# Antibody Fv variants against a multi-ubiquitin domain-containing protein

The binder covers a surface made mostly of beta strands on a multi-ubiquitin domain-containing protein from Bacillota. Arginines and lysines lie there among valines, acids and neutral polar residues. All structures and outcomes below are computed predictions, unverified by experiment.

Target sequence: MEQNFKKVYVGVELEVSPEGKVRPVSITYVDGITYEVDRVRQVTRAHATKVVGTGIRYSIVVKGKDTFLFEDEGKWFVEGHAEN

Starting Fv: VH: QVQLVQSGAEVKKPGSSVKVSCKASGYTFSYYDIHWVRQAPGQGLEWMGIILPLYGTPYYNQRFKGRVTITADESTSTAYMELSSLRSEDTAVYYCARLGGNGPEEFYWGQGTLVTVSS VL: DIVMTQTPLSLSVTPGQPASISCRSSQSLVGLDGISLLHWYLQKPGQSPQLLIYKVSNRASGVPDRFSGSGSGTDFTLKISRVEAEDVGVYYCMQTNGLTVTFGQGTKLEIK

This is the structural model for those sequences.
């Protein structure tokens, strides 16, 4: 049986340089909890790993763990499990 | 194909500085971390630090007590590592590397640069 | 910092015999996707390190199937089912979890 993943939309605090470079600084879930982005390791034009089309994927470190943050047409999301 | 080509060997006196370059090709330089790793003769691998060229903000191994500076020049696709206040125990081969990703095509090492510190 | 401890530090093996190298981390290497960011390298004399195994058990391109990796969390093992002369060198485990990268001390493999 295929695992179901979904887009989990999040708020993101961004730093934008004068050259227009975008760096995600923190992620806020709908429950209001904010996690700092400790480091961005790479930025790619992502194809879906599990759920996503052609947006930008940020490979990031949050609370000492590697994960992915996605941006597509101004909306930001992470990958999450579909509810049971 | 991805290549990381480093500058040539150097002989330095104690108390001076060395700056090693790492020219990248075959990929979008700005978008991927570059790591620096060294290896003293007969010893293991020691991680020195990292930079994502896109942002230009490095993160360092604290064991170097602020003696290391890592920079990147996006216009030339070149990363740099500078080590100051050299001591004889800094004699080592210095590598630049990509050390991460989802597959084997995301792990690459430069050829290494021997830095010899002697009086 | 995550400390990586390899055992043994030196290994002398008769050709054709198996070899096993252990790597232990001071804290879990499990990422948010459940995958441990633990890798194995072989460094032959005078060469840059070459990737053998990435993410615990995945062989890099061109690596013979006599090499295998296993483990999870904090305990990891590299096995060579039948050692050959070309396997001589120093083996390192490496973790890339989070903000730092650390290596084990290395295991020197020699032929008896």
């Amino acid at each position: 049986m295929e695992q179901n993943f979904k887009k989990v939309y999040v708020g993101v605090e961004l730093e934008v340089s004068p050259e227009g470079k975008v760096r995600p600084v923190s992620i806020t879930y709908v429950d209001g909890i904010t996690y700092e982005v400790d480091r961005v390791r790479q930025v790619t034009r992502a194809h879906a790993t599990k759920v996503v089309g052609t947006g930008i994927r940020y490979s990031i470190v949050v609370k000492g763990k590697d994960t992915f943050l996605f941006e597509d047409e101004g909306k930001w999301f992470v990958e999450g499990h579909a509810e049971n | 194909q991805v290549q990381l080509v480093q500058s040539g060997a150097e002989v330095k006196k104690p108390g001076s500085s060395v700056k090693v370059s790492c020219k990248a090709s075959g990929y979008t330089f700005s978008y991927y971390d570059i790591h620096w790793v060294r290896q003293a003769p007969g010893q293991g691998l020691e991680w020195m630090g990292i930079i994502l060229p896109l942002y230009g903000t490095p993160y360092y191994n604290q064991r170097f007590k602020g003696r290391v500076t890592i920079t990147a020049d996006e216009s030339t696709s070149t990363a740099y590592m500078e080590l100051s206040s050299l001591r004889s125990e800094d004699t080592a081969v210095y590598y630049c590397a990509r050390l991460g990703g989802n597959g084997p095509e995301e792990f690459y090492w430069g050829q290494g640069t021997l830095v010899t510190v002697s009086s | 910092d995550i400390v990586m401890t390899q055992t043994p530090l030196s290994l002398s093996v008769t050709p054709g015999q198996p070899a096993s190298i252990s790597c232990r981390s001071s804290q879990s290497l499990v990422g948010l996707d459940g995958i441990s960011l633990l890798h194995w390298y072989l460094q032959k004399p005078g060469q840059s390190p070459q990737l053998l195994i990435y993410k615990v058990s995945n062989r890099a391109s061109g690596v013979p199937d006599r090499f295998s990796g296993s483990g999870s969390g904090t305990d990891f093992t590299l096995k060579i089912s039948r050692v050959e002369a070309e396997d001589v060198g120093v083996y390192y485990c490496m973790q890339t979890n989070g903000l730092t990268v650390t290596f084990g001390q290395g295991t020197k493999l020699e032929i008896k």

Numbering is sequential along each chain. Binder residues are marked heavy-chain or light-chain, and all others belong to the target.

## Light-chain G98->Q

Light-chain G98->Q is predicted to be unfavorable for binding. In the start, this CDR-L3 glycine hydrogen-bonds to D66 through its backbone. A side chain may not fit here, although the variant has no reliable pose to confirm that. The start remains the current lead.

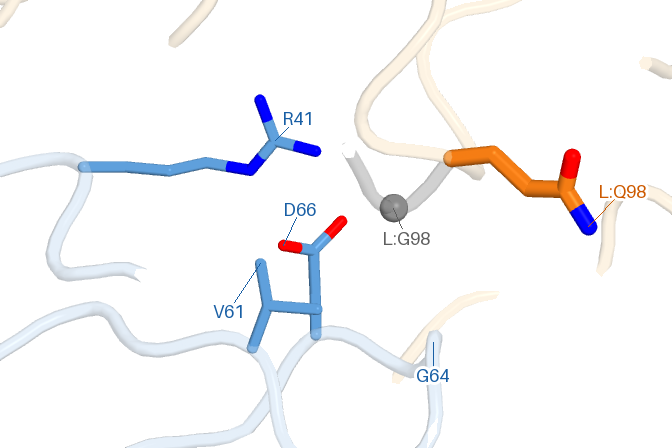
Light-chain G98->Q near R41 and D66, with the old side chain gray, the new one orange and target residues blue. Here and below, any dashes link polar atoms that lie close in one sampled model; the text goes by what most predictions agree on, which may be fewer bonds.

## Heavy-chain E106->V

Against the current lead, the heavy-chain E106->V variant has worse modelled binding. The CDR-H3 glutamate only grazes Q42, and the valine variant cannot be placed with confidence, so contacts do not explain the loss.

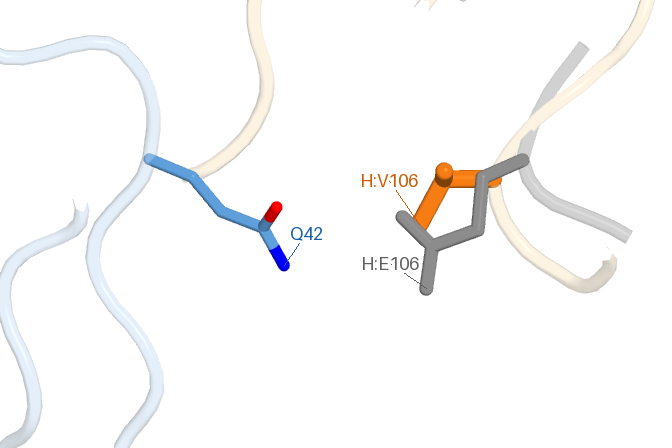
Heavy-chain E106->V beside Q42.

## Heavy-chain D33->F, I50->L, L54->P and light-chain L99->F

Together, these swaps are expected to give a far worse binder. In order, the original residues contact R41; R39; K21 and V43; and D38, R39 and V61. Their replacements have no dependable pose. Disturbing so much of the interface may be the cause, but no swap can be singled out.

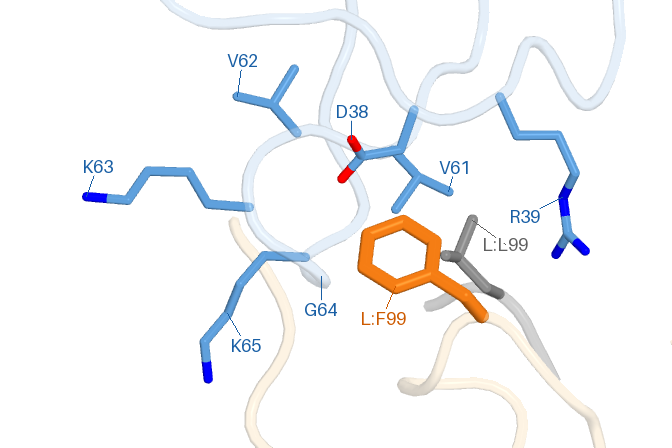
Light-chain L99->F, overlaid on the earlier design's pose, near D38, R39 and V61.

## Light-chain D33->H

For light-chain D33->H, the binding prediction is favorable. The CDR-L1 aspartate has no consistent partner, whereas histidine rests against F5 and E79 and hydrogen-bonds to the latter. Reaching this patch plausibly outweighs the loss of packing between light-chain L32 and K65. This variant becomes the current lead.

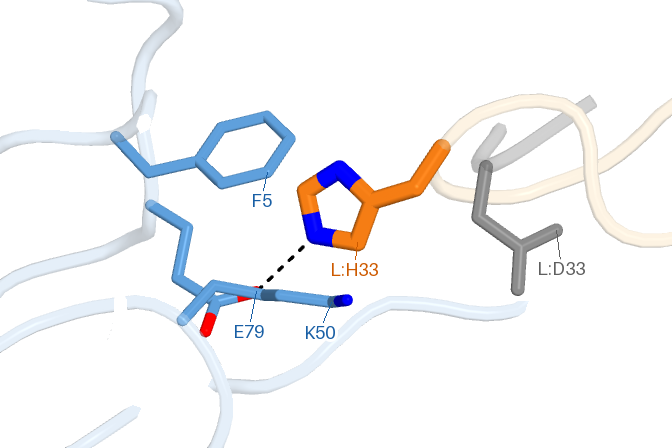
Light-chain D33->H with F5, K50 and E79.

## Heavy-chain I51->W

The heavy-chain I51->W variant is judged far worse than the current lead in predicted binding. The CDR-H2 isoleucine hardly reaches R39, and no trustworthy pose emerges with tryptophan. The large ring might distort the loop, but the contacts leave the cause open.

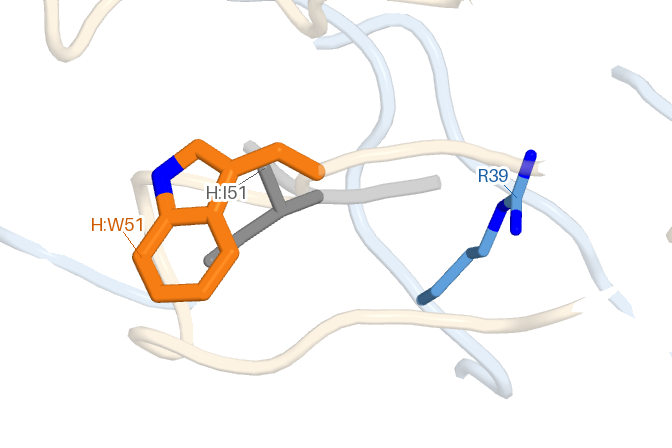
Heavy-chain I51->W near R39.

## Heavy-chain D33->E and light-chain H33->N

This pair is expected to make a better binder. In CDR-H1, glutamate keeps the salt bridges that aspartate makes with R39 and R41 in the current lead, but loses the backbone hydrogen bond to R41. The light-chain asparagine gives up F5 and E79 and only brushes D66, T67 and F68, while light-chain L32 regains K65. These contacts do not clearly explain the gain. Both swaps carry forward.

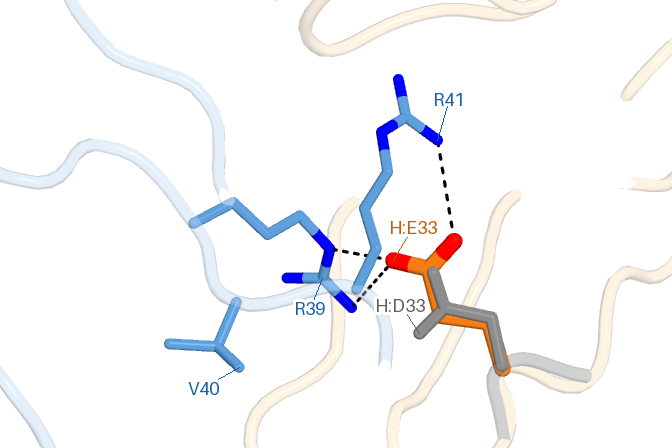
Heavy-chain D33->E with R39, V40 and R41.

## Heavy-chain Y32->F, E33->D, N102->T and P104->D

The computed effect of this set on binding is favorable. In CDR-H1, phenylalanine lies against Q42 as tyrosine does, and aspartate restores the backbone bond to R41 while keeping both salt bridges. In CDR-H3, threonine preserves the contact with F68, and aspartate meets Q42 where proline has no steady partner. Fuller coverage of R41 and Q42 may help, though no swap is isolated. All four enter the current lead.

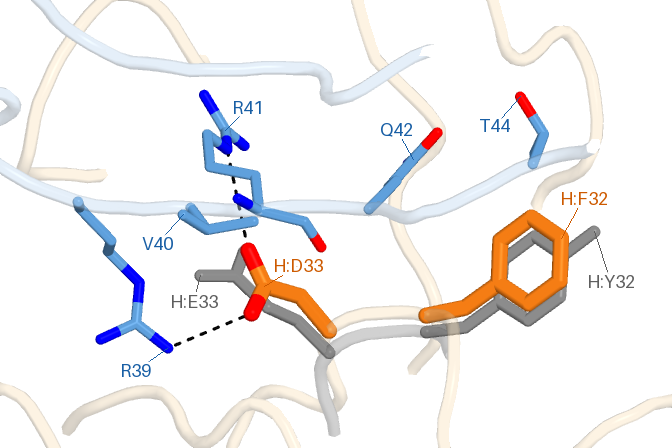
Heavy-chain E33->D and Y32->F with R39, R41, Q42 and T44.

## Heavy-chain I50->E

Compared with the current lead, heavy-chain I50->E has better predicted binding. Isoleucine scarcely meets R39, but glutamate lies against it and forms salt bridges with R39 and R41. A polar group seems to suit this CDR-H2 position facing two arginines.

Nearby, R39 gains contacts with heavy-chain Y59 and the light-chain L99 backbone, and loses bonds to heavy-chain D33 and T57. R41 loses its bond to light-chain T96. The swap is kept.

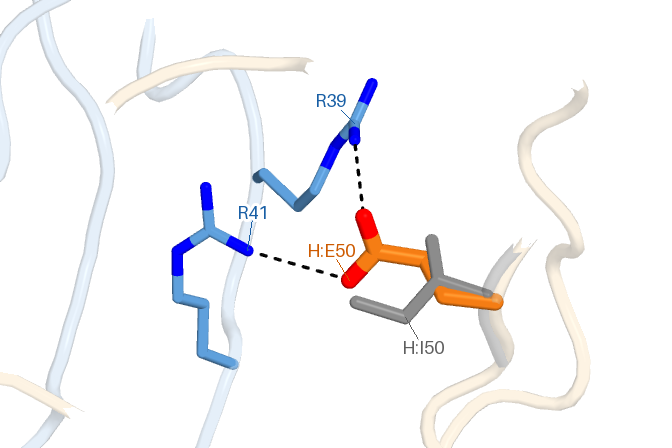
Heavy-chain I50->E with R39 and R41.

## Heavy-chain F32->D, Y55->G and light-chain G31->N, L99->V

The prediction for this combination is a far worse binder. Removing the heavy-chain Y55 side chain erases packing with V22, R23 and V40 and a hydrogen bond to the V22 backbone. Light-chain V99 still touches R39 and V61 but lacks leucine's backbone bond to R39, and heavy-chain E50 loses its bridge to R41.

New hydrogen bonds, including heavy-chain D32 to Q42 and light-chain N31 to D66, apparently cannot compensate. The missing tyrosine is a plausible cause, but it is not tested alone.

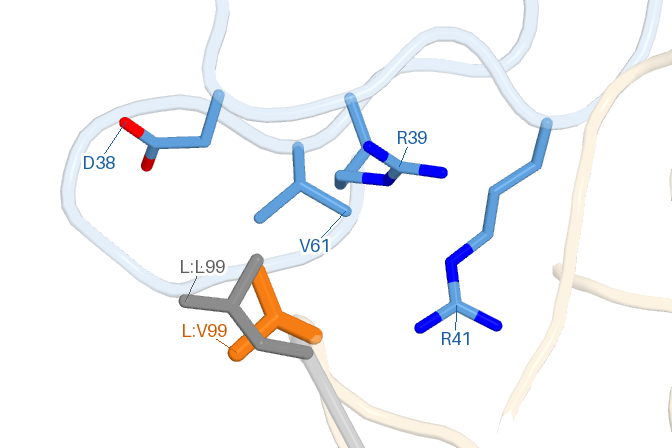
Light-chain L99->V with D38, R39, R41 and V61.

## Heavy-chain D33->K and light-chain V30->D

These swaps are modelled as strongly unfavorable for binding. Lysine replaces a salt bridge to R41 with a nearby positive charge, and heavy-chain E50 and L52 also lose interactions with that arginine. The light-chain aspartate drops valine's backbone bond to K65. Repulsion probably contributes, though the two effects cannot be separated.

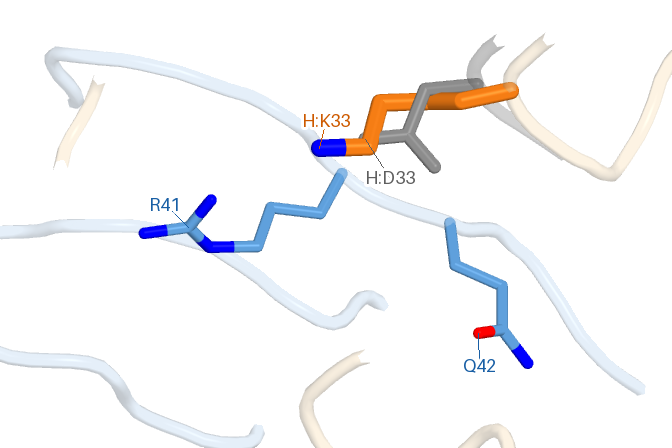
Heavy-chain D33->K beside R41 and Q42.

## Heavy-chain E50->Q

The heavy-chain E50->Q variant is about equivalent to the current lead in computed binding. Glutamine forfeits both salt bridges but stays against R39 and hydrogen-bonds to it, and light-chain T96 regains its bond to R41. This suggests that polar contact matters more here than charge. The current lead keeps glutamate.

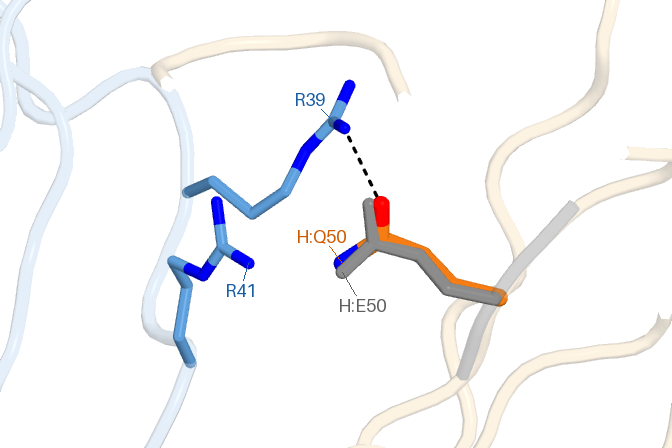
Heavy-chain E50->Q with R39 and R41.

## Light-chain N97->R

Light-chain N97->R is expected to yield a worse binder. The CDR-L3 asparagine only skims R41 and D66, while arginine hydrogen-bonds to the G64 backbone. However, light-chain V30 and L32 lose K65, and heavy-chain D33 loses its bridge to R41. A long, positive side chain may unsettle contacts with these basic residues.

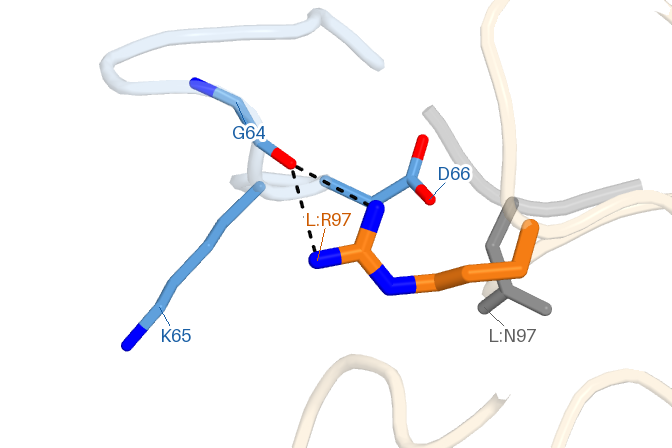
Light-chain N97->R near G64, K65 and D66.

## Light-chain V30->I

Light-chain V30->I has essentially no predicted effect on binding. Both residues bond to K65 through the CDR-L1 backbone, which an extra side-chain carbon would hardly alter. Valine stays.

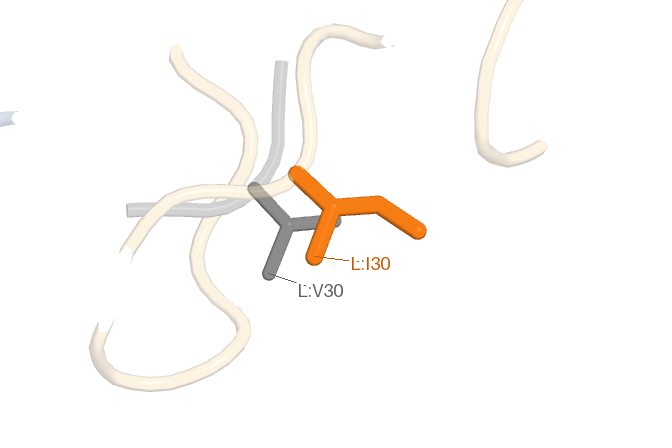
Light-chain V30->I, with no target residue near enough to draw.

## Heavy-chain L52->N and light-chain G98->R

Set against the current lead, this variant has far worse modelled binding. Asparagine trades leucine's packing with V40 and R41 for a hydrogen bond to the V40 backbone. Arginine retains glycine's backbone bond to R41 but not to D66, and heavy-chain D33 loses its salt bridge. Reduced hydrophobic contact, added positive bulk or both could be responsible.

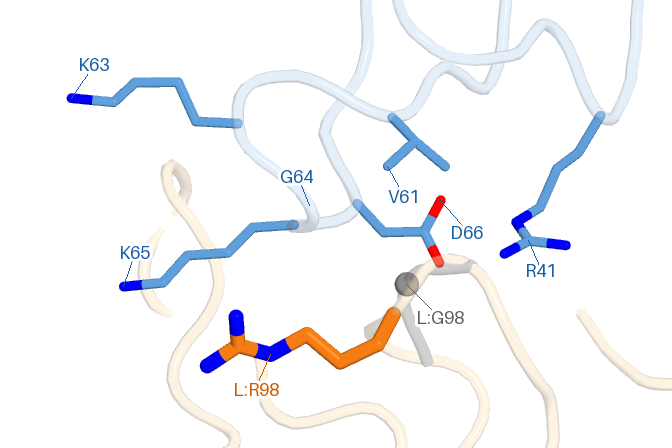
Light-chain G98->R with R41, V61, K65 and D66.

## Heavy-chain D33->R

Heavy-chain D33->R is predicted to make a worse binder. Arginine still touches R41 and bonds to its backbone, but puts a like charge where aspartate forms a salt bridge. The bridge from heavy-chain E50 to R41 also disappears, as do backbone bonds to Q42 and K65. Repulsion would fit both this variant and the one carrying lysine. Aspartate stays.

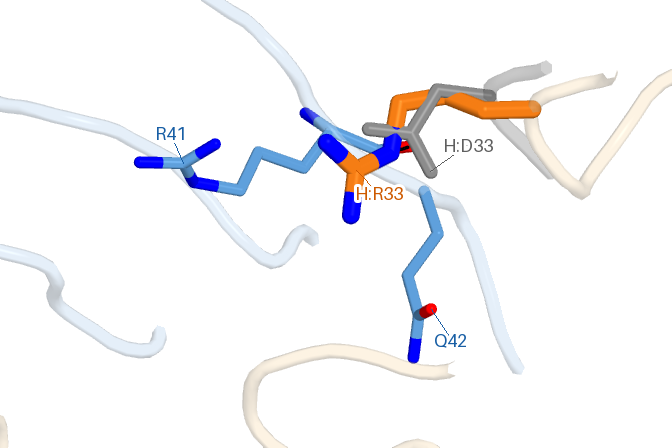
Heavy-chain D33->R beside R41 and Q42.

## What the target favors

The best design is the one reached with heavy-chain I50->E. It also carries heavy-chain Y32->F, N102->T and P104->D and light-chain D33->N. Its predicted binding is far better than the start's, and its interface is modelled with confidence.

Final Fv: VH: QVQLVQSGAEVKKPGSSVKVSCKASGYTFSYFDIHWVRQAPGQGLEWMGEILPLYGTPYYNQRFKGRVTITADESTSTAYMELSSLRSEDTAVYYCARLGGTGDEEFYWGQGTLVTVSS VL: DIVMTQTPLSLSVTPGQPASISCRSSQSLVGLNGISLLHWYLQKPGQSPQLLIYKVSNRASGVPDRFSGSGSGTDFTLKISRVEAEDVGVYYCMQTNGLTVTFGQGTKLEIK

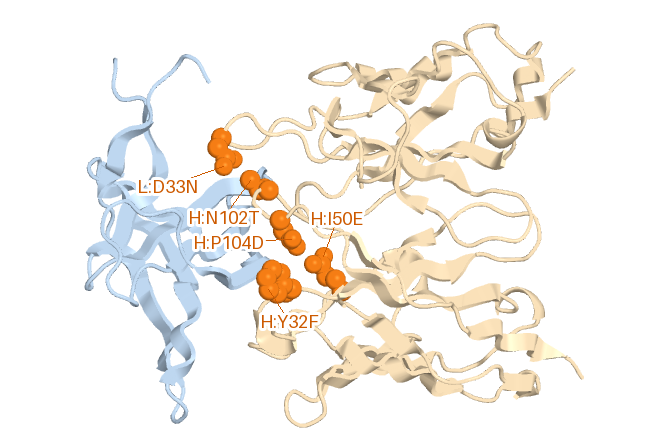
The final complex, with the target pale blue, the binder pale orange and side chains that differ from the start as orange spheres.

The predictions favor an interface centered on R39 and R41, with an acid at heavy-chain 33 and glutamate or glutamine at heavy-chain 50. Around this center, the best design keeps hydrophobic or aromatic packing from heavy-chain F32, L52, L54 and Y55 and light-chain L99, though these positions change only in combinations. Backbone bonds hold K65 and D66, with valine or isoleucine acceptable at light-chain 30 and glycine preferred at light-chain 98.

The predictions argue against positive side chains at heavy-chain 33 or light-chain 97, and against bulk at light-chain 98. They also disfavor tryptophan at heavy-chain 51 and valine at heavy-chain 106, even though the original residues make little contact with the target.